User: The target is an HPt domain-containing protein from an unclassified Treponema.

Target sequence: MTVKEVYEQTNSDYEDAMERLGSEKLISKYLLKFMDLTDYSDMINSIQIKDWDGGFKASHNLKGIALNMSFTELARSGSELCDTMRHGAPKTDISELVSKVSSDYKTIMNILEKYKEEM

Starting minibinder: DIEKLMDKYMEKVVEEIKKVEKIEDALEAVFELNSKYSDKFIKDKEELGIDVDKYEKSVEIEVDGVESEIELRLEGEDNWILRGVLDPNALNN

The predicted pose of the binder on its target:
Amino acid sequence: MTVKEVYEQTNSDYEDAMERLGSEKLISKYLLKFMDLTDYSDMINSIQIKDWDGGFKASHNLKGIALNMSFTELARSGSELCDTMRHGAPKTDISELVSKVSSDYKTIMNILEKYKEEM
Amino acid sequence: DIEKLMDKYMEKVVEEIKKVEKIEDALEAVFELNSKYSDKFIKDKEELGIDVDKYEKSVEIEVDGVESEIELRLEGEDNWILRGVLDPNALNN
């Protein structure tokens, strides 16, 4: 599996990533690094215990990473969820937003696991 | 004064990212700086009563002998968003 195929299979912006980062070798390093980041699990755990400050911080970090990696869907869903916790407890039920972020994140992780195995 | 606030935080980010020894570690530094300064930027913006939805600032810098660019974008969500580096040959040289 190539770097370009990772972006295609995750509905992400390969051309943006190449324009900003300049090489597939550099992108590949950060794709593998993404697999070691804890921001997703920190976000989920924080939400489960209603630690809204922790949830905001973790989701904000996840959004920032997604923007910098050109992961289009995760950046969008992460932004929506992050905003619900910006000032404490969300004012509405966030379960659908959490599910959307989780789906976007797991899609990326599943493809990255294949990418890593096929290196 | 949004421009002065953006300049203040851009200066802090530039000073810290210039300490990165290897270009391949620059994006991880961006992740850490984003986490470090986002909350402080939002608090300062609120204290100063700044109500600007969109603003962008980009600065060219040198990291590990490689010309790079750091972008700070305010996108109406009061999020601090940093973008990576521009060198197409960083890992091959």

All structures and binding effects here are model predictions, so experiments might show something different.

What does the binder substitution F31P do?

Model: F31P is predicted to diminish binding greatly. Phe31, in the binder's second helix, rests against target Ile65 and Asn68, whereas the mutant cannot be placed reliably on the target. Proline removes the aromatic ring and tends to break helices, and either could be responsible. The starting design remains the template.

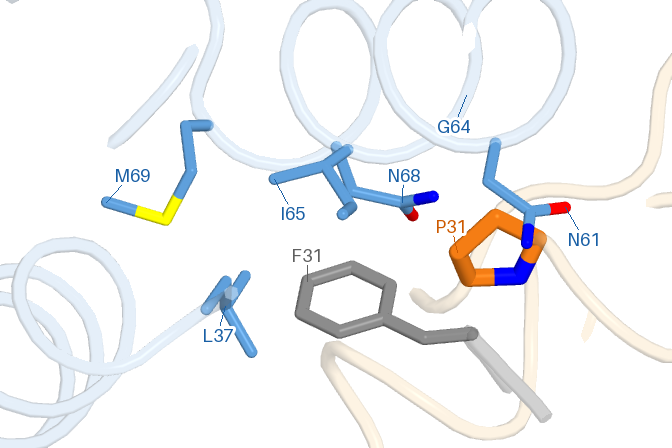
F31P, with the old side chain in gray, the new one in orange and target residues, including Ile65 and Asn68, in blue. Dashes in these pictures mark polar contacts in a single prediction; only those that persist from model to model count as bonds in the text.

User: What about L86Q?

Model: The predicted effect is negative. Leu86, in a binder loop, has no stable contact with the target. Gln86 makes a backbone-to-backbone hydrogen bond with target Arg20 and touches target Leu21, so the contacts do not explain the decline.

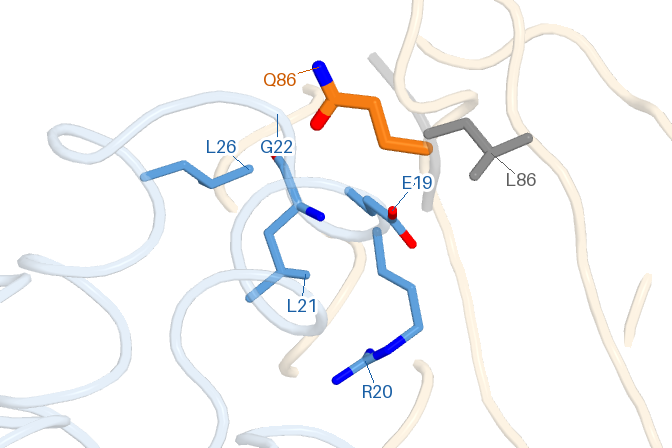
L86Q near target Arg20, Leu21 and Gly22.

User: How does R83L fare?

Model: R83L is predicted to boost binding, and this mutant becomes the template. Arg83, in the binder's third strand, lies against target Arg20, putting positive charges close together. Leu83 is neutral, and its backbone hydrogen-bonds to target Arg20 and Asn68. Relief of charge repulsion is a likely reason for the gain.

The binder also shifts. Its Glu77 and Asn79 gain hydrogen bonds to target His87 and His60, respectively, and its Trp80 meets target Leu67, while its Leu82 loses a backbone bond to target Asn68.

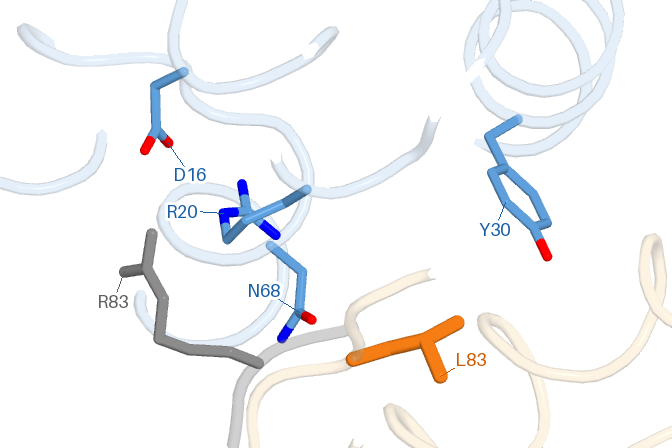
R83L with target Asp16, Arg20, Tyr30 and Asn68.

User: What happens with P88F?

Model: P88F has a strongly negative predicted effect. Pro88, in the binder's third helix, sits against target Gly22, and with phenylalanine no dependable binding arrangement emerges. Glycine allows a close approach, which may suit a compact proline but leave no room for a bulky ring.

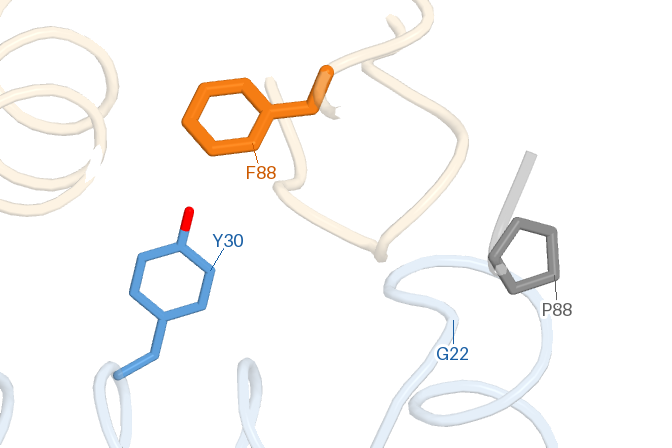
P88F laid onto the template's pose, beside target Gly22 and Tyr30.

User: And I81Y?

Model: The predicted effect is positive, so I81Y joins R83L in the template. In the binder's third strand, both Ile81 and Tyr81 hydrogen-bond to target Asn68 through the backbone. Elsewhere, binder Leu91 gains contact with target Gly22. The tyrosine ring has no evident partner on the target, so the benefit may be indirect, perhaps through how the strand is held.

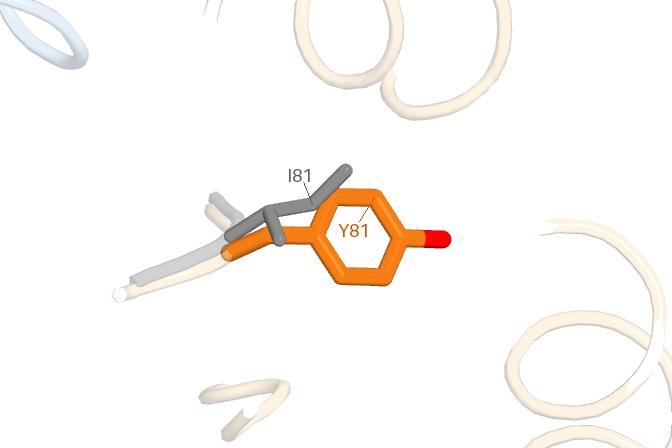
I81Y, with no target residue near enough to be drawn.

User: What does G84L do?

Model: G84L is predicted to diminish binding sharply. Gly84, in the same binder strand, only grazes target Arg20, while Leu84 makes backbone hydrogen bonds to target Arg20 and Asn68. Other contacts appear too, but binder Glu24 loses its salt bridge to target Lys29, and binder Leu27 and Glu77 lose backbone bonds to target Tyr30 and Arg86, respectively. Making room for a side chain here may disturb the wider interface.

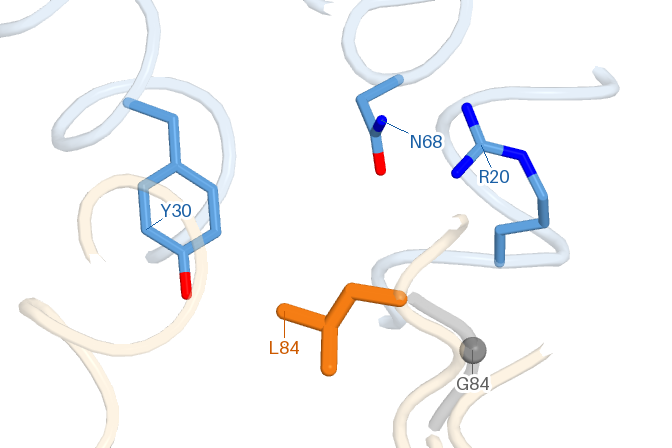
G84L among target Arg20, Tyr30 and Asn68.

User: How about V85K?

Model: A large negative effect is predicted. Val85, also in the binder's third strand, pairs its backbone with that of target Arg20 and nestles against target Leu21. The mutant has no reliable docking position. Lysine probably fits this hydrophobic contact poorly, and it would bring a positive charge near target Arg20.

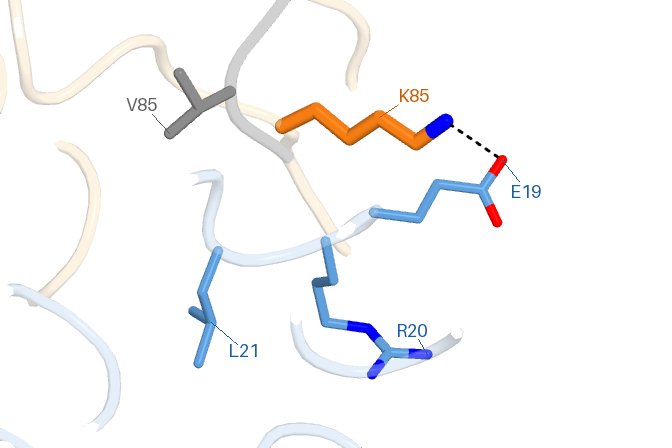
V85K beside target Glu19, Arg20 and Leu21.

User: What comes of L91A?

Model: Predicted binding is essentially unchanged, and the template keeps leucine. Leu91, in the binder's third helix, touches target Gly22, whereas Ala91 contacts target Lys25 and forms a backbone hydrogen bond to it. Binder Ile23 and Val85 gain contact with target Leu26, while binder Leu27 loses its bond to target Tyr30. These changes may roughly cancel.

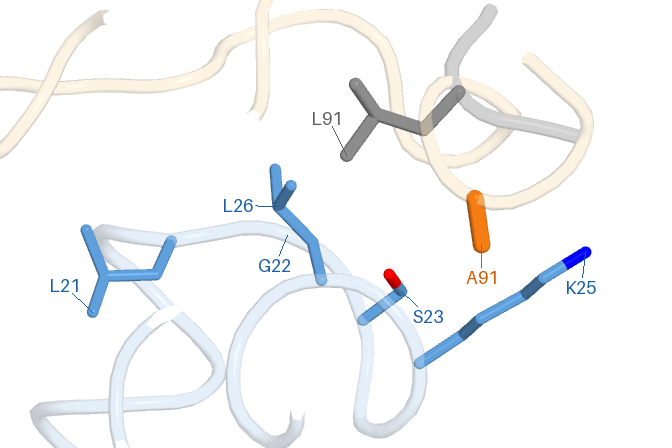
L91A with target Gly22, Lys25 and Leu26.

User: And S35A?

Model: S35A is predicted to diminish binding substantially. Ser35, in the binder's second helix, hydrogen-bonds to target Asn61 and makes a backbone bond to target Lys57. Ala35 merely brushes that asparagine, and binder Glu77 loses its salt bridge to target Arg86. The small hydroxyl appears to be an important polar anchor.

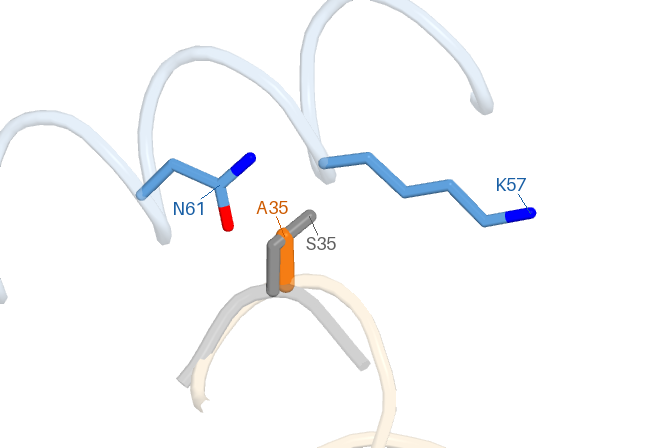
S35A next to target Lys57 and Asn61.

User: What is the effect of E77Q?

Model: It is strongly negative in the predictions. Glu77, in a binder loop, lies against target Arg86, forms a salt bridge and a backbone bond with it, and hydrogen-bonds to target His87. Gln77 keeps no lasting contact. The binder shifts, rearranging its salt bridges to target Lys29 and Lys33 and separating its Phe31 from target Leu37. Since glutamine is nearly the same size as glutamate, the missing charge is the likely cause.

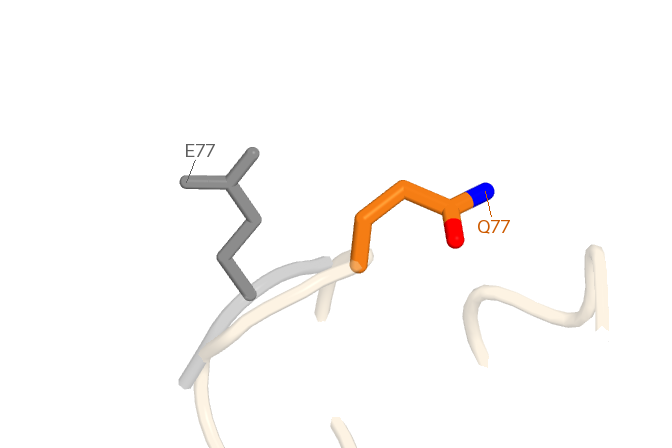
E77Q, with the old binder laid onto the new pose and no target residue close enough to be drawn.

User: How does W80F compare with the template?

Model: W80F is predicted to leave binding about the same, so it is not carried forward. Trp80, in the binder's third strand, lies against target Lys63 and Leu67. Phe80 keeps those contacts and adds target His60 and Gly64, with mixed gains and losses elsewhere. Either aromatic ring seems able to cover this surface.

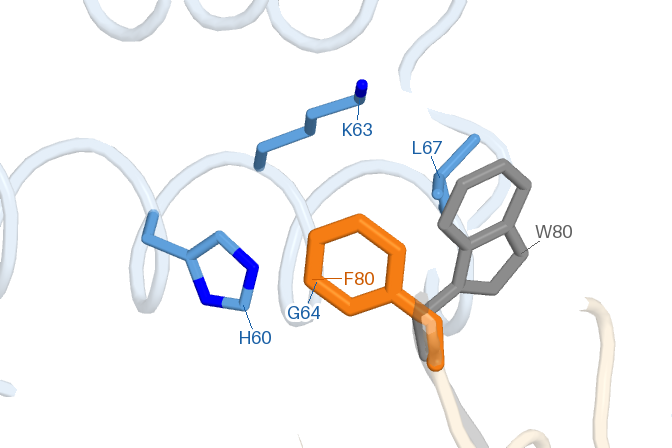
W80F with target His60, Lys63, Gly64 and Leu67.

User: What about L91Y?

Model: This substitution is predicted to diminish binding greatly. Binder Tyr91 trades leucine's contact with target Gly22 for contacts with target Ser23 and Leu26, and binder Ser38 gains a hydrogen bond to target His60. The ring may be awkward to accommodate, but the contacts do not account for so large a drop.

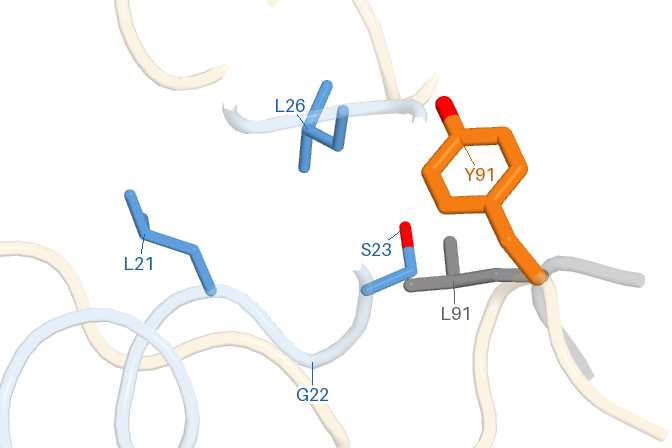
L91Y near target Gly22, Ser23 and Leu26.

User: What does A26Y do?

Model: Its predicted effect is negative. In the binder's second helix, Ala26 and Tyr26 alike scarcely reach target Tyr30. Some contacts form elsewhere, but binder Glu24 loses its salt bridge to target Lys29, and binder Leu27 loses its bond to target Tyr30 and its contact with target Asn68. The added bulk seems to unsettle its neighbors.

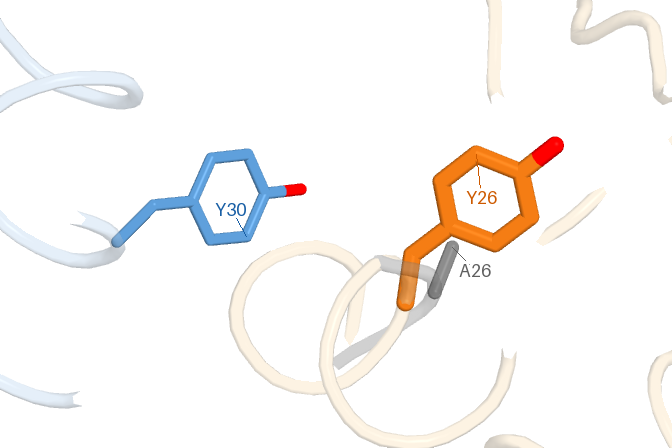
A26Y beside target Tyr30.

User: And D39L?

Model: D39L is predicted to diminish binding severely. Asp39, in the binder's second helix, has only glancing contact with target Phe56 and Lys57, yet the mutant yields no trustworthy complex. Attraction to that lysine or a need for a polar surface residue could matter, though such light contacts leave the cause unclear.

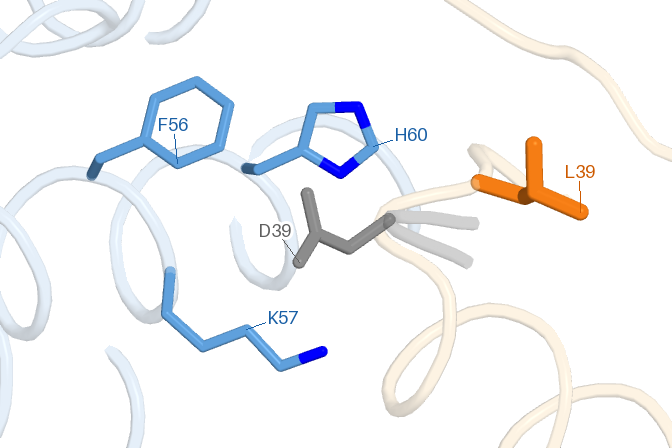
D39L laid onto the template's pose, near target Phe56, Lys57 and His60.

User: How does E77W fare?

Model: The prediction is a negative effect. Binder Trp77 still lies against target Arg86 and keeps the backbone bond to it, but lacks glutamate's salt bridge and its hydrogen bond to target His87. New bonds from binder Ser38 and Asp78 to target His60 apparently do not compensate.

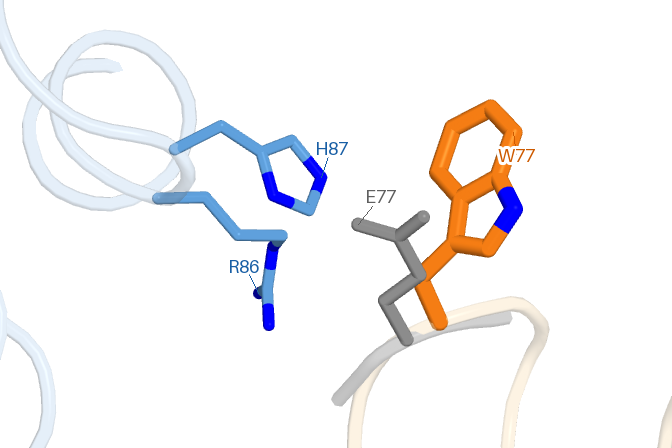
E77W with target Arg86 and His87.

User: What about E77Y?

Model: E77Y is also predicted to diminish binding. Like tryptophan, binder Tyr77 retains the packing and backbone bond with target Arg86 while giving up the salt bridge and the bond to target His87. Aromatic rings can lie along arginine, which may explain why both cost less than glutamine, although neither replaces the charge.

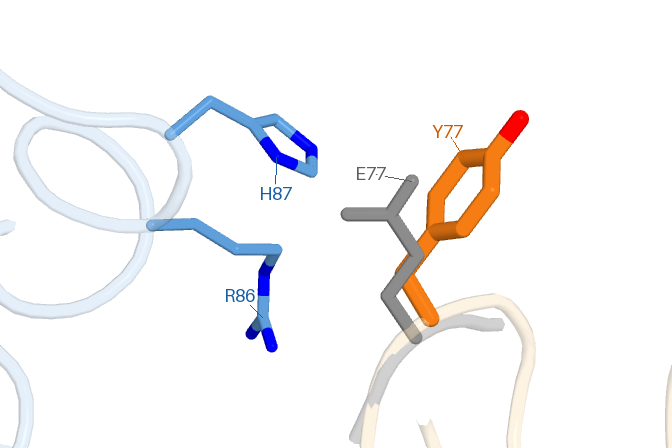
E77Y beside target Arg86 and His87.

User: What happens with L91V?

Model: The predicted effect is strongly negative. Where binder Leu91 rests on target Gly22, Val91 only skims target Ser23. The binder shifts and, despite some new contacts, loses the salt bridges from its Glu24 and Asp25 to target Lys29 and Lys33, along with its Phe31 contact to target Leu37. Because alanine is tolerated, smaller size alone is no explanation. Valine's branching near the backbone may suit this helix poorly.

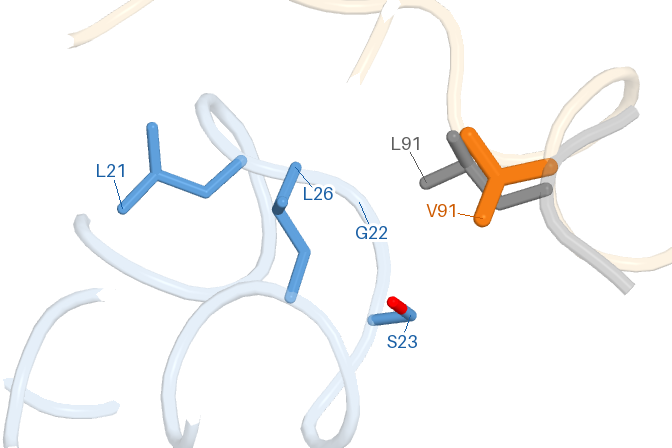
L91V near target Gly22, Ser23 and Leu26.

User: And L27T?

Model: L27T is predicted to diminish binding by a wide margin. Leu27, in the binder's second helix, fits against target Tyr30 and Asn68 and makes a backbone bond to the tyrosine. The mutant finds no convincing position on the target. Threonine is shorter, more polar and less favorable in helices, so it probably cannot sustain this packing.

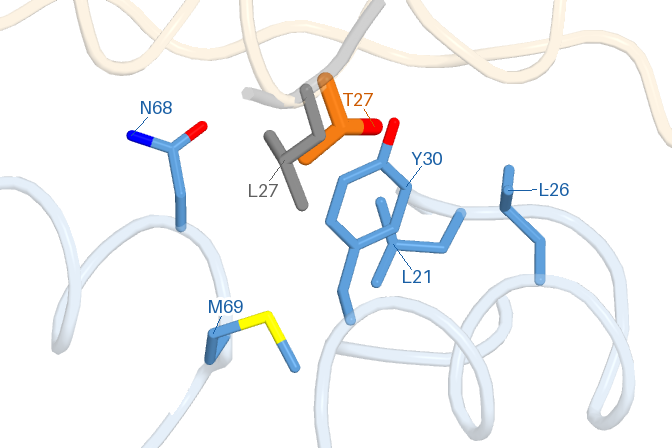
L27T among target Leu21, Tyr30, Asn68 and Met69.

User: Which design is best overall?

Model: The R83L/I81Y mutant, which is predicted to bind far better than the starting design and has a confidently modelled interface.

Final sequence: DIEKLMDKYMEKVVEEIKKVEKIEDALEAVFELNSKYSDKFIKDKEELGIDVDKYEKSVEIEVDGVESEIELRLEGEDNWYLLGVLDPNALNN

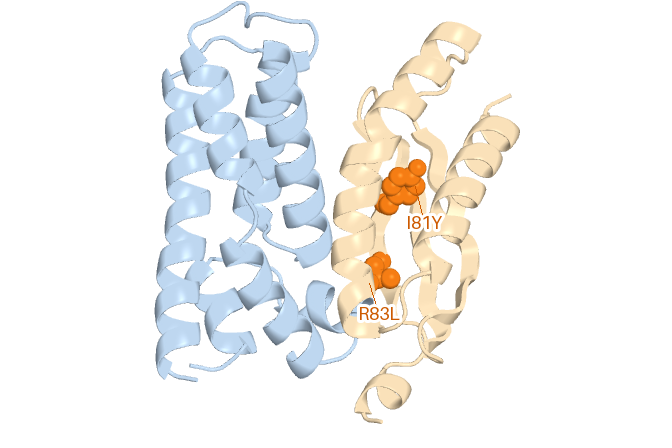
The whole final complex, with the target in pale blue, the binder in pale orange and the R83L/I81Y side chains as orange spheres.

User: What does this target want from a binder?

Model: The predictions favor an interface carried by the binder's second helix and third strand. On the helix, they favor hydrophobic Leu27 and Phe31 against the target patch around Tyr30, Ile65 and Asn68, and a hydroxyl at binder position 35 for target Asn61. Acidic binder residues Glu24, Asp25 and Glu28 pair with target Lys29 or Lys33, though none is tested by substitution.

In the binder's loop, position 77 does best with a negative charge facing target Arg86. Along the strand, the predictions favor tryptophan or phenylalanine at 80, tyrosine over isoleucine at 81, neutral leucine at 83, glycine at 84 and valine at 85, with the backbone bonding to target Arg20 and Asn68. Near target Gly22, they favor binder Pro88, with leucine or alanine at 91.

They argue against positive charges near target Arg20. Within the binder, they also disfavor added bulk at 26, 84 or 88, threonine at 27, proline at 31, tyrosine or valine at 91, and the substitutions D39L and L86Q, which show that a residue with little target contact is not necessarily free to change.